A tryptophan lies among the nonpolar side chains of the binding site on FliS, a bacterial flagellar secretion chaperone. The binder modelled against this site is an 83-residue minibinder with three helices.

Target sequence: MSIKNQKYKKNLNDQLLGTEDPKIIIYELLNGLNNKLGDTLLCIEKGKNDDAKKNALKAQNIAFALRKALDHKDGGDVAKNLDYLYAHIHVATDKFIKNDSDKLLNSALLVSSEIFSGWKGLVNKIA

Starting binder: MSEEELKKDAKKRKELLKEFKEKIESGDDKELRKILFSFGGGLVEFLVEQAVEEEENEEKAKEIASKLKEELKEFKKEVKKKQ

Backbone model:
Amino acid sequence: MSIKNQKYKKNLNDQLLGTEDPKIIIYELLNGLNNKLGDTLLCIEKGKNDDAKKNALKAQNIAFALRKALDHKDGGDVAKNLDYLYAHIHVATDKFIKNDSDKLLNSALLVSSEIFSGWKGLVNKIA
Amino acid sequence: MSEEELKKDAKKRKELLKEFKEKIESGDDKELRKILFSFGGGLVEFLVEQAVEEEENEEKAKEIASKLKEELKEFKKEVKKKQ
Repeated sequence: MSIKNQKYKKNLNDQLLGTEDPKIIIYELLNGLNNKLGDTLLCIEKGKNDDAKKNALKAQNIAFALRKALDHKDGGDVAKNLDYLYAHIHVATDKFIKNDSDKLLNSALLVSSEIFSGWKGLVNKIA
Repeated sequence: MSEEELKKDAKKRKELLKEFKEKIESGDDKELRKILFSFGGGLVEFLVEQAVEEEENEEKAKEIASKLKEELKEFKKEVKKKQ
């Protein structure tokens, strides 16, 4: 993951250094995750397997960042449950990248979109 | 992974997503802010790690990390103040 992630990590850090609001940062990670999982499936439909794997790797790296952003100390069961859900996204993308299995990618996209939808609702209620 | 294990995982994912949505719909302000913090409370540590890995200049990386730590501290203060 180290070399393949360098450009993505730099772009993510550049975006985050320009923001004051951590809610915007989490929004961008969740939105990007959902988009990259959708792009993966779209590339598969078009027979563009190399592009699909590039997008799956980007999605996997975003899921990794979201897992590292979790607060297990103060987050309790919610952080644990989110970690389990993000782990499914990692497994789904990893099986595609390494084994060419897209069997779990649709459920990964569903998980991503449900978390993103819940996040948006959460922020709306607090704002 | 067997078919039975895949079905068990899928059922657990559905249950966790349902619980997540119910907590957001029914939670009071304190519960909602705790959920919000769960998503990103570790963000500063992660960004410091990434900035240090990407920046060869340690002095610049420490400055970036210090700024991000202050931003997260203000965010935590806002969450606690409204509880």

The tryptophan is the target's Trp119, and binder helix 2 lies against it, reaching also to target Ile26, Ala69 and Leu122. Helix 1 covers a neighboring surface that includes target Tyr84, Leu85, Ile115 and Gly118, while helix 3 makes little contact. All structures here are computer models, and every effect on binding is predicted from them rather than measured.

Each step makes one or more substitutions in the reference, meaning the best binder so far.

## Step 1: Positions 39, 46 and 71

Phe39→Leu, Phe46→Val and Glu71→Leu come together. Binder Phe39 sits among target Ile26, Leu30, Leu82, Ile115 and Trp119, Phe46 rests on target Phe64, Ala65 and Lys68, and Glu71 grazes target Glu20.

Predicted affinity is far lower. Leu39 keeps only target Leu82 and Trp119, Val46 trades Phe64 for Ala69, and Leu71 meets Thr19 and Glu20. Losing two aromatic rings at once may be the cost, but no substitution can be singled out.

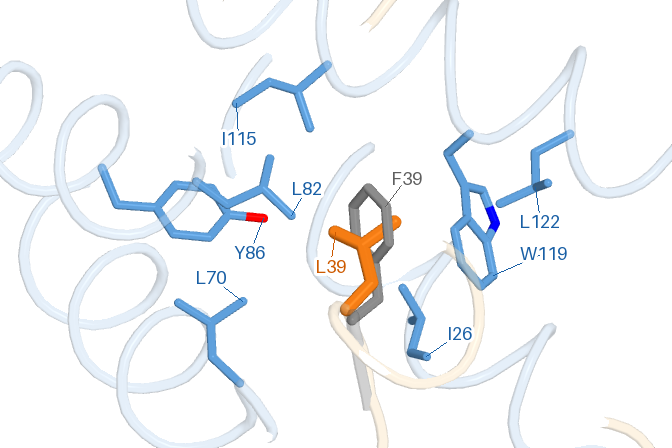
Phe39→Leu, with the old side chain gray, the new one orange, and target residues including Ile26, Leu82 and Trp119 blue. These views use one predicted model apiece and draw its polar contacts as dashes; the text follows the consensus of the predictions, so the two can differ.

## Step 2: Position 24

Ile24→Phe enlarges a helix 1 residue that touches target Gly118 and Leu122 and hydrogen-bonds through its backbone to Lys125.

The variant is much less likely to bind, by the model, and cannot be placed reliably. Glycine lets a partner helix approach closely, so there is probably too little room here for a rigid ring.

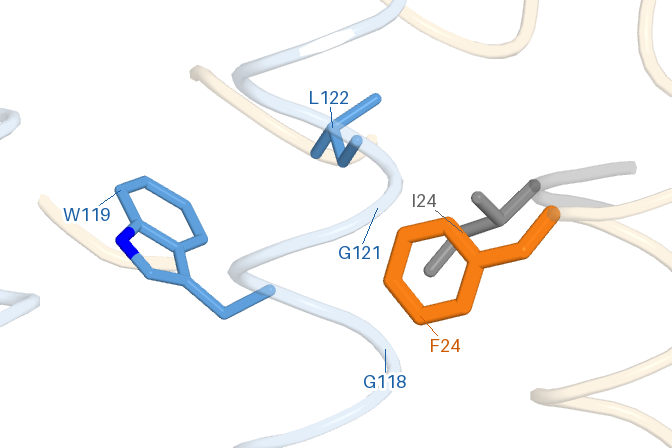
Ile24→Phe beside target Gly118, Gly121 and Leu122.

## Step 3: Positions 3, 32 and 33

The substitutions are Glu3→Ala, Leu32→Gly and Arg33→Ala. Binder Glu3 has no lasting contact. In helix 2, Leu32 leans on target Leu122, Lys125 and Ile126, and Arg33 also meets Ile126.

This combination is computed to be strongly unfavorable, and no dependable binding arrangement emerges. Glycine at 32 is a plausible cause, since it removes a nonpolar side chain and tends to weaken helices, but it is not tested alone.

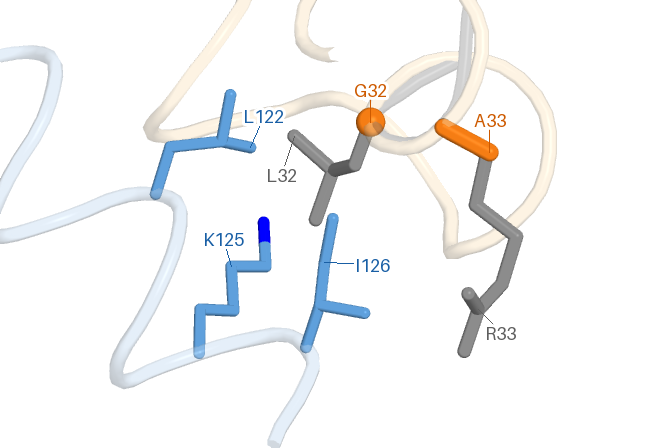
Leu32→Gly and Arg33→Ala near target Leu122, Lys125 and Ile126.

## Step 4: Positions 35, 39 and 54

Ile35→Ala, Phe39→Ala and Glu54→Asp all shorten helix 2 side chains. Ile35 contacts target Val78 and Leu122, and Phe39 occupies the hollow beside Trp119. Glu54 lies against target Lys9 and Lys10, hydrogen-bonding to Asn13 and the Lys10 backbone.

The design ranks far lower, and its position on FliS is uncertain. The alanines probably leave nonpolar surface uncovered, although the shorter acid may contribute too.

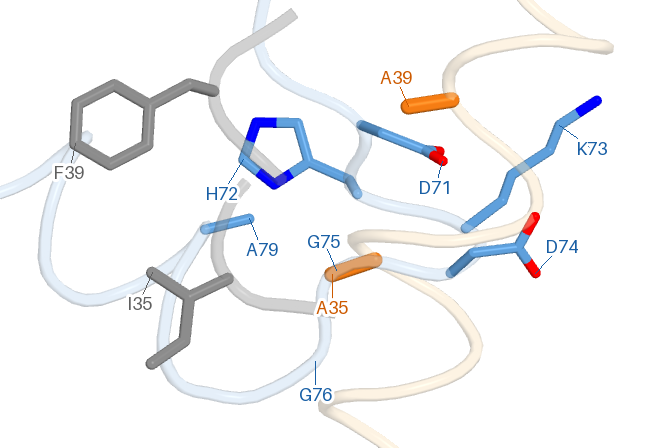
Phe39→Ala and Ile35→Ala, with the variant laid onto the reference pose, near target Asp71, Gly75 and Ala79.

## Step 5: Positions 36, 39 and 42

Helix 2 receives Leu36→Tyr, Phe39→Met and Gly42→Asn. Leu36 touches target Lys23, Trp119, Leu122 and Ile126, Phe39 sits in its hollow, and Gly42 shares a backbone hydrogen bond with target Ala69.

Predicted affinity is higher, and all three substitutions pass into the new reference. Tyr36 keeps the leucine's partners except Leu122, and Met39 touches target Leu82 and Trp119. Asn42 retains the backbone bond, rests against target Ala69 and Leu70, and hydrogen-bonds to the Leu70 backbone. Elsewhere, binder Phe20 reaches target Leu82, Leu43 reaches Ile26, and Arg33 bonds to the Ile126 backbone.

The added hydrogen bonds and methionine's flexibility may improve the fit, but the credit belongs to the set.

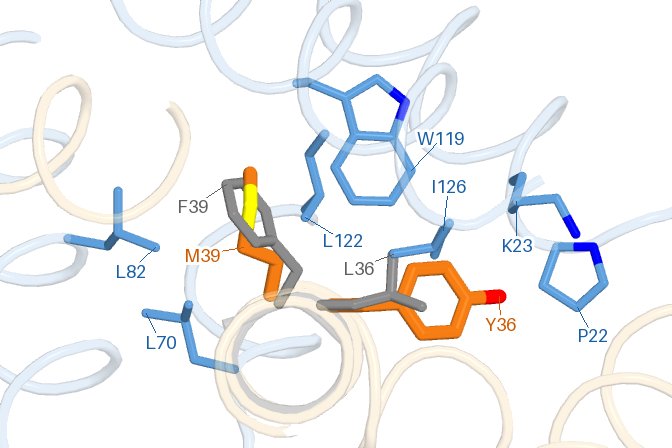
Phe39→Met and Leu36→Tyr among target Lys23, Leu82, Trp119 and Ile126.

## Step 6: Position 7

Lys7→Glu reverses the charge of a helix 1 residue that has no stable partner on FliS.

The substitution is predicted to be neutral and is not kept. The glutamate finds no partner either, which likely explains the indifference.

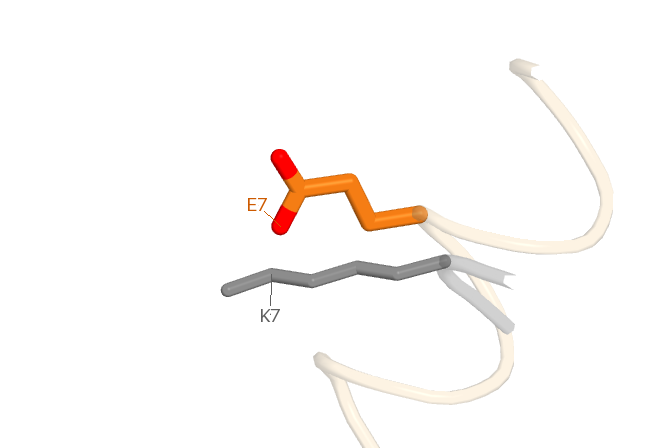
Lys7→Glu, with no target residue close enough to draw.

## Step 7: Position 40

Gly40→Val adds a side chain where helix 2 only brushes target Ile26 and Ala69.

The change is computed to be favorable, and Val40 joins the reference. It nestles against target Pro22, Ile26 and Trp119, while binder Asn42 leaves target Leu70 and hydrogen-bonds to the Lys68 backbone instead. Here the gain belongs to a single substitution, which probably fills space that glycine leaves empty.

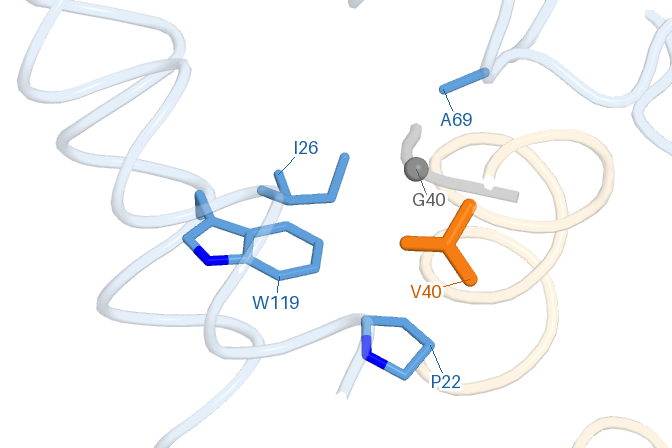
Gly40→Val among target Pro22, Ile26, Ala69 and Trp119.

## Step 8: Positions 6, 61 and 64

Leu6→Tyr is combined with Ala61→Asp and Ile64→His. Binder Leu6 skims target Lys103 and Leu104, and neither helix 3 residue has a persistent contact in this reference.

Predicted affinity is about the same, so the reference stands. Tyr6 makes fuller contact with Lys103 and Leu104, while Asp61 and His64 remain unengaged. Extra contact at the rim seems to be worth little.

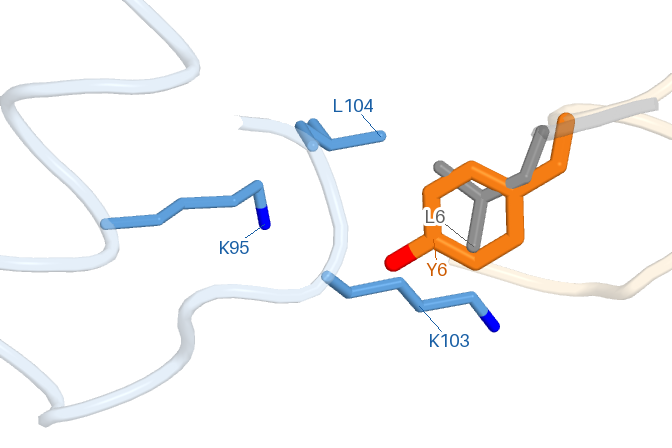
Leu6→Tyr near target Lys95, Lys103 and Leu104.

## Step 9: Positions 20, 33 and 43

This step makes Phe20→His, Arg33→Trp and Leu43→Trp. Binder Phe20 covers target Leu82, Ile115 and Gly118. Arg33 touches target Ile126 and bonds to its backbone, and Leu43 sits among target Pro22, Ile25, Ile26 and Ala69.

The set is predicted to be severely deleterious, leaving no trustworthy model of the complex. Histidine may be too polar for its patch, or tryptophan too bulky at 43, and these effects cannot be separated from the change at 33.

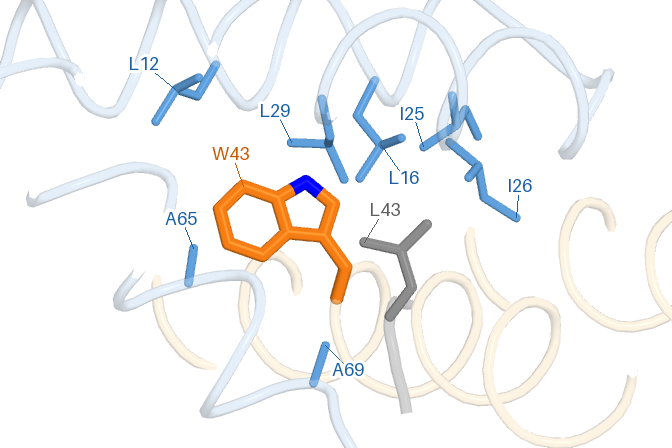
Leu43→Trp among target Ile25, Ile26, Ala65 and Ala69.

## Step 10: Positions 13, 36 and 47

Arg13→Ile, Tyr36→Leu and Leu47→Ile are tried together. Binder Arg13 lies along target Leu85 and His88, hydrogen-bonding to the histidine. Tyr36 meets target Lys23, Trp119 and Ile126, and Leu47 meets target Leu16.

The variant ranks lower. Ile13 keeps both neighbors but loses the hydrogen bond, Leu36 regains target Leu122, and Ile47 gives up target Leu16 for a faint contact with Ile25. Binder Glu53 gains a salt bridge to target Lys9 and Leu68 reaches Ile25, but Glu71 nears the like-charged target Asp21. The lost hydrogen bond, the missing tyrosine or the looser fit at 47 could each contribute.

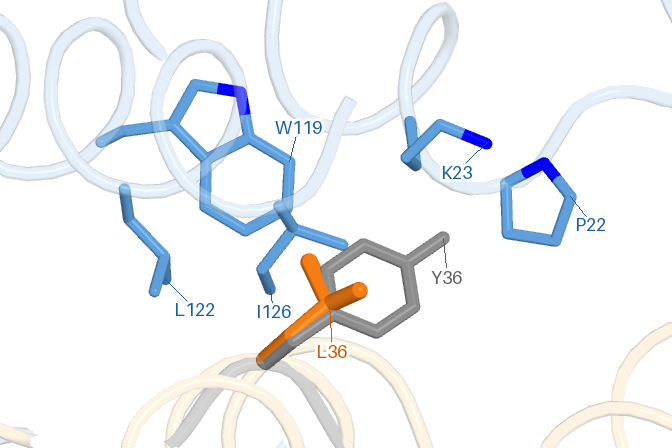
Tyr36→Leu beside target Lys23, Trp119, Leu122 and Ile126.

## Step 11: Position 40

Val40→Thr swaps a methyl group for a hydroxyl against target Pro22, Ile26 and Trp119.

By the model, this variant is about as likely to bind, and valine stays. Threonine has nearly the same branched shape and keeps the same partners, suggesting that filling the space matters more than being strictly nonpolar.

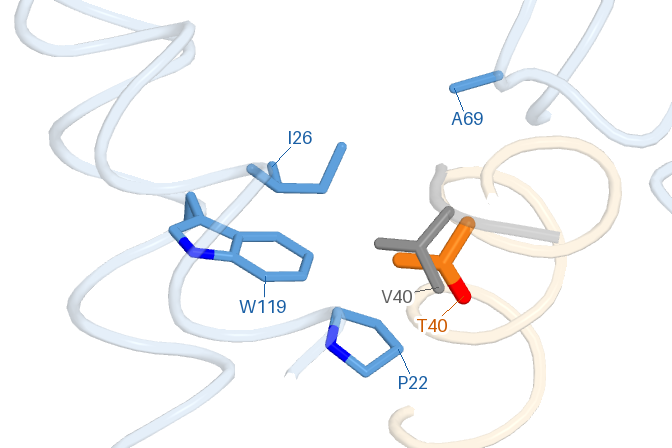
Val40→Thr among target Pro22, Ile26, Ala69 and Trp119.

## Step 12: Position 7

Lys7→Glu recurs, now with Val40 present and the lysine still free of regular target contact.

The design ranks about level with the reference and is not adopted. Glu7 again engages nothing consistently, so its charge appears unimportant.

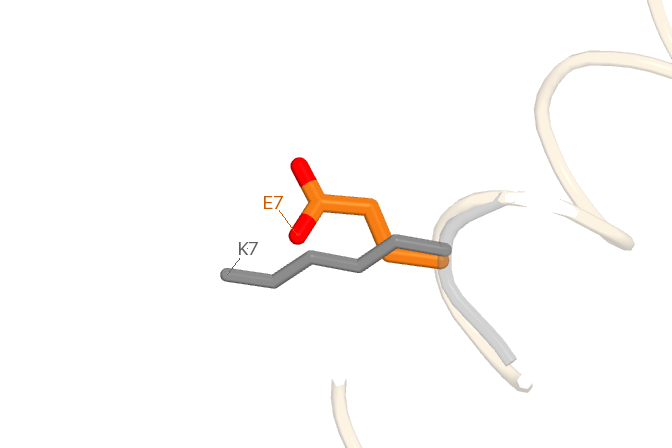
Lys7→Glu, with no target residue within drawing distance.

## Step 13: Position 21

Lys21→Arg alters a helix 1 residue that forms a salt bridge with target Glu114 and touches Gly118.

The computed effect is neutral, and lysine is retained. Arginine preserves the salt bridge but not the Gly118 contact, so either positive side chain seems to serve.

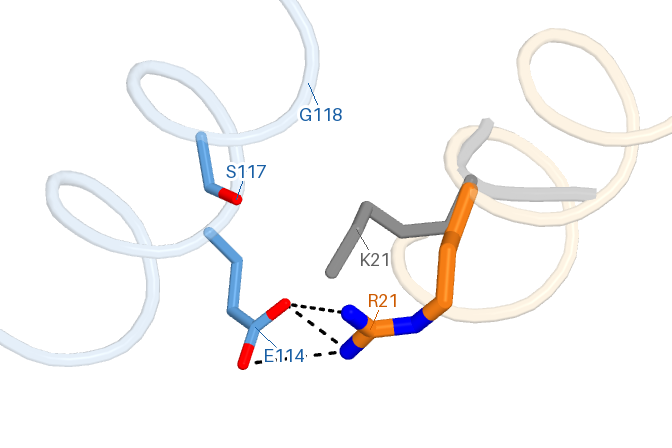
Lys21→Arg near target Glu114, Ser117 and Gly118.

## Step 14: Positions 16, 20 and 71

Leu16→Ser accompanies Phe20→Met and Glu71→Ala. The binder's Leu16 contacts target Asn81, Tyr84 and Leu85, its Phe20 covers target Leu82, Ile115 and Gly118, and its Glu71 sits near the like-charged target Glu20.

Predicted affinity is much lower, and the binder finds no clear placement. Any relief of charge repulsion is probably outweighed by the loss of nonpolar bulk from helix 1.

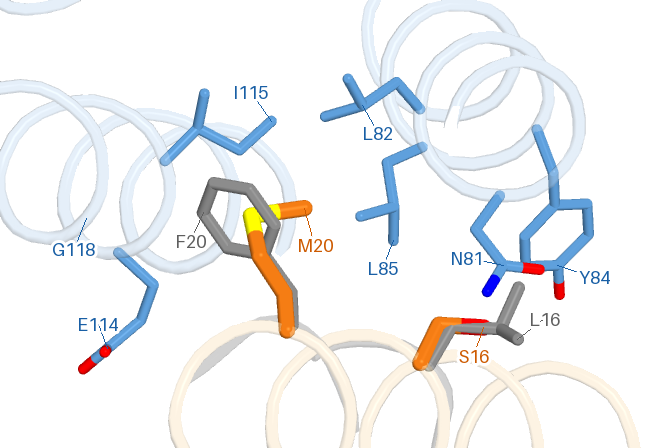
Phe20→Met and Leu16→Ser facing target Leu82, Tyr84, Leu85 and Ile115.

## Step 15: Position 20

Phe20→Thr changes only the residue over target Leu82, Ile115 and Gly118.

It is computed to be highly unfavorable, with no well-defined bound position. This isolates position 20 as important. A small polar side chain presumably cannot span the surface that the ring covers, an idea also consistent with steps 9 and 14.

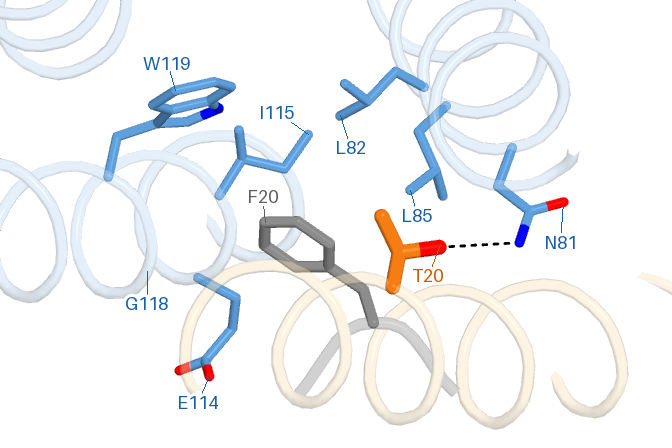
Phe20→Thr facing target Leu82, Ile115 and Gly118.

## Step 16: Position 46

Phe46→Ile replaces the helix 2 ring resting on target Phe64, Ala65 and Lys68.

Predicted affinity is essentially unchanged, and phenylalanine stays. The binder shifts, and Ile46 touches target Tyr8 and Lys68. Binder Leu47 gains target Ile25, and Lys76 forms a salt bridge with target Asp74. These new contacts may offset the lost ones.

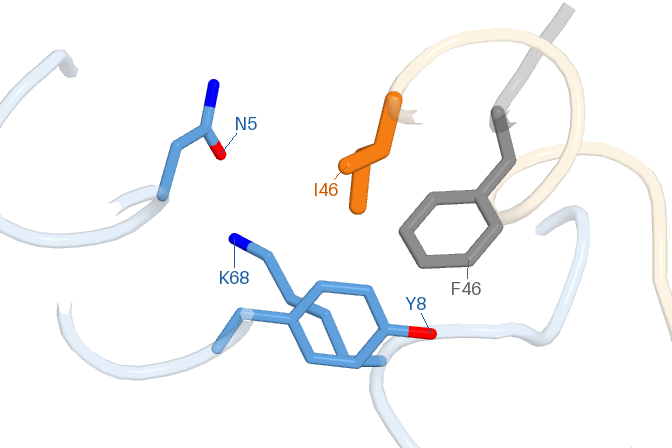
Phe46→Ile, with the old binder laid onto the new pose, near target Asn5, Tyr8 and Lys68.

## Step 17: Position 39

Met39→Gly removes the side chain lying against target Leu82 and Trp119.

The substitution is predicted to be deleterious. The binder shifts, and Gly39 only grazes target Ile26, Ala69, Leu70 and Trp119. Binder Ile35 loses target Leu122, and Asn42 loses its bond to Lys68. Gains elsewhere, including a hydrogen bond from binder Asn57 to target Asp14, apparently do not make up for the vacated hollow.

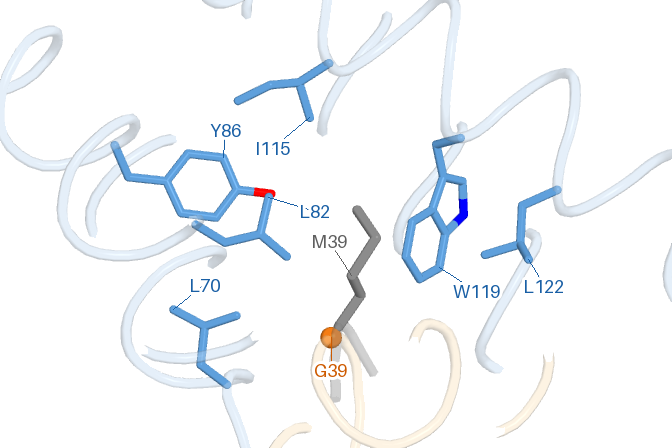
Met39→Gly among target Leu70, Leu82, Ile115 and Trp119.

## The resulting design

The best design overall comes from step 7. It carries Leu36→Tyr, Phe39→Met, Gly40→Val and Gly42→Asn, and its predicted affinity is higher than the starting binder's.

Final binder: MSEEELKKDAKKRKELLKEFKEKIESGDDKELRKIYFSMVGNLVEFLVEQAVEEEENEEKAKEIASKLKEELKEFKKEVKKKQ

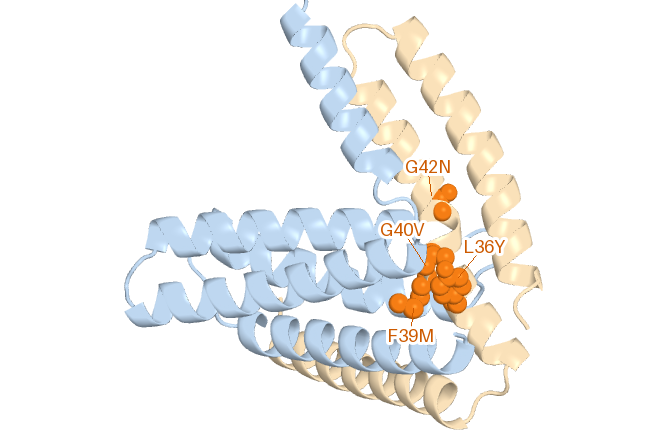
The final complex, with FliS pale blue, the binder pale orange, and side chains that differ from the start as orange spheres.

## What FliS wants from a binder

The predictions favor two helices that closely cover the nonpolar surface around target Trp119. On binder helix 1, they favor phenylalanine at 20 and the compact isoleucine at 24, with lysine or arginine at 21 facing target Glu114. Binder Arg13 and Leu16 look worth keeping, though they are changed only alongside other residues.

On helix 2, they favor a substantial nonpolar side chain at 39, such as methionine, and a small branched one at 40, either valine or threonine. Binder Tyr36 and Asn42 are supported as a set with Met39, and the case for Leu32, Ile35, Leu43 and Leu47 likewise rests on combined substitutions. Position 46 accepts phenylalanine or isoleucine, and the changes tried at 6, 7, 61 and 64 make little computed difference.

The predictions disfavor stripping side chains from this central surface, putting a small polar residue at 20, and placing a large ring at 24 or, less certainly, at 43.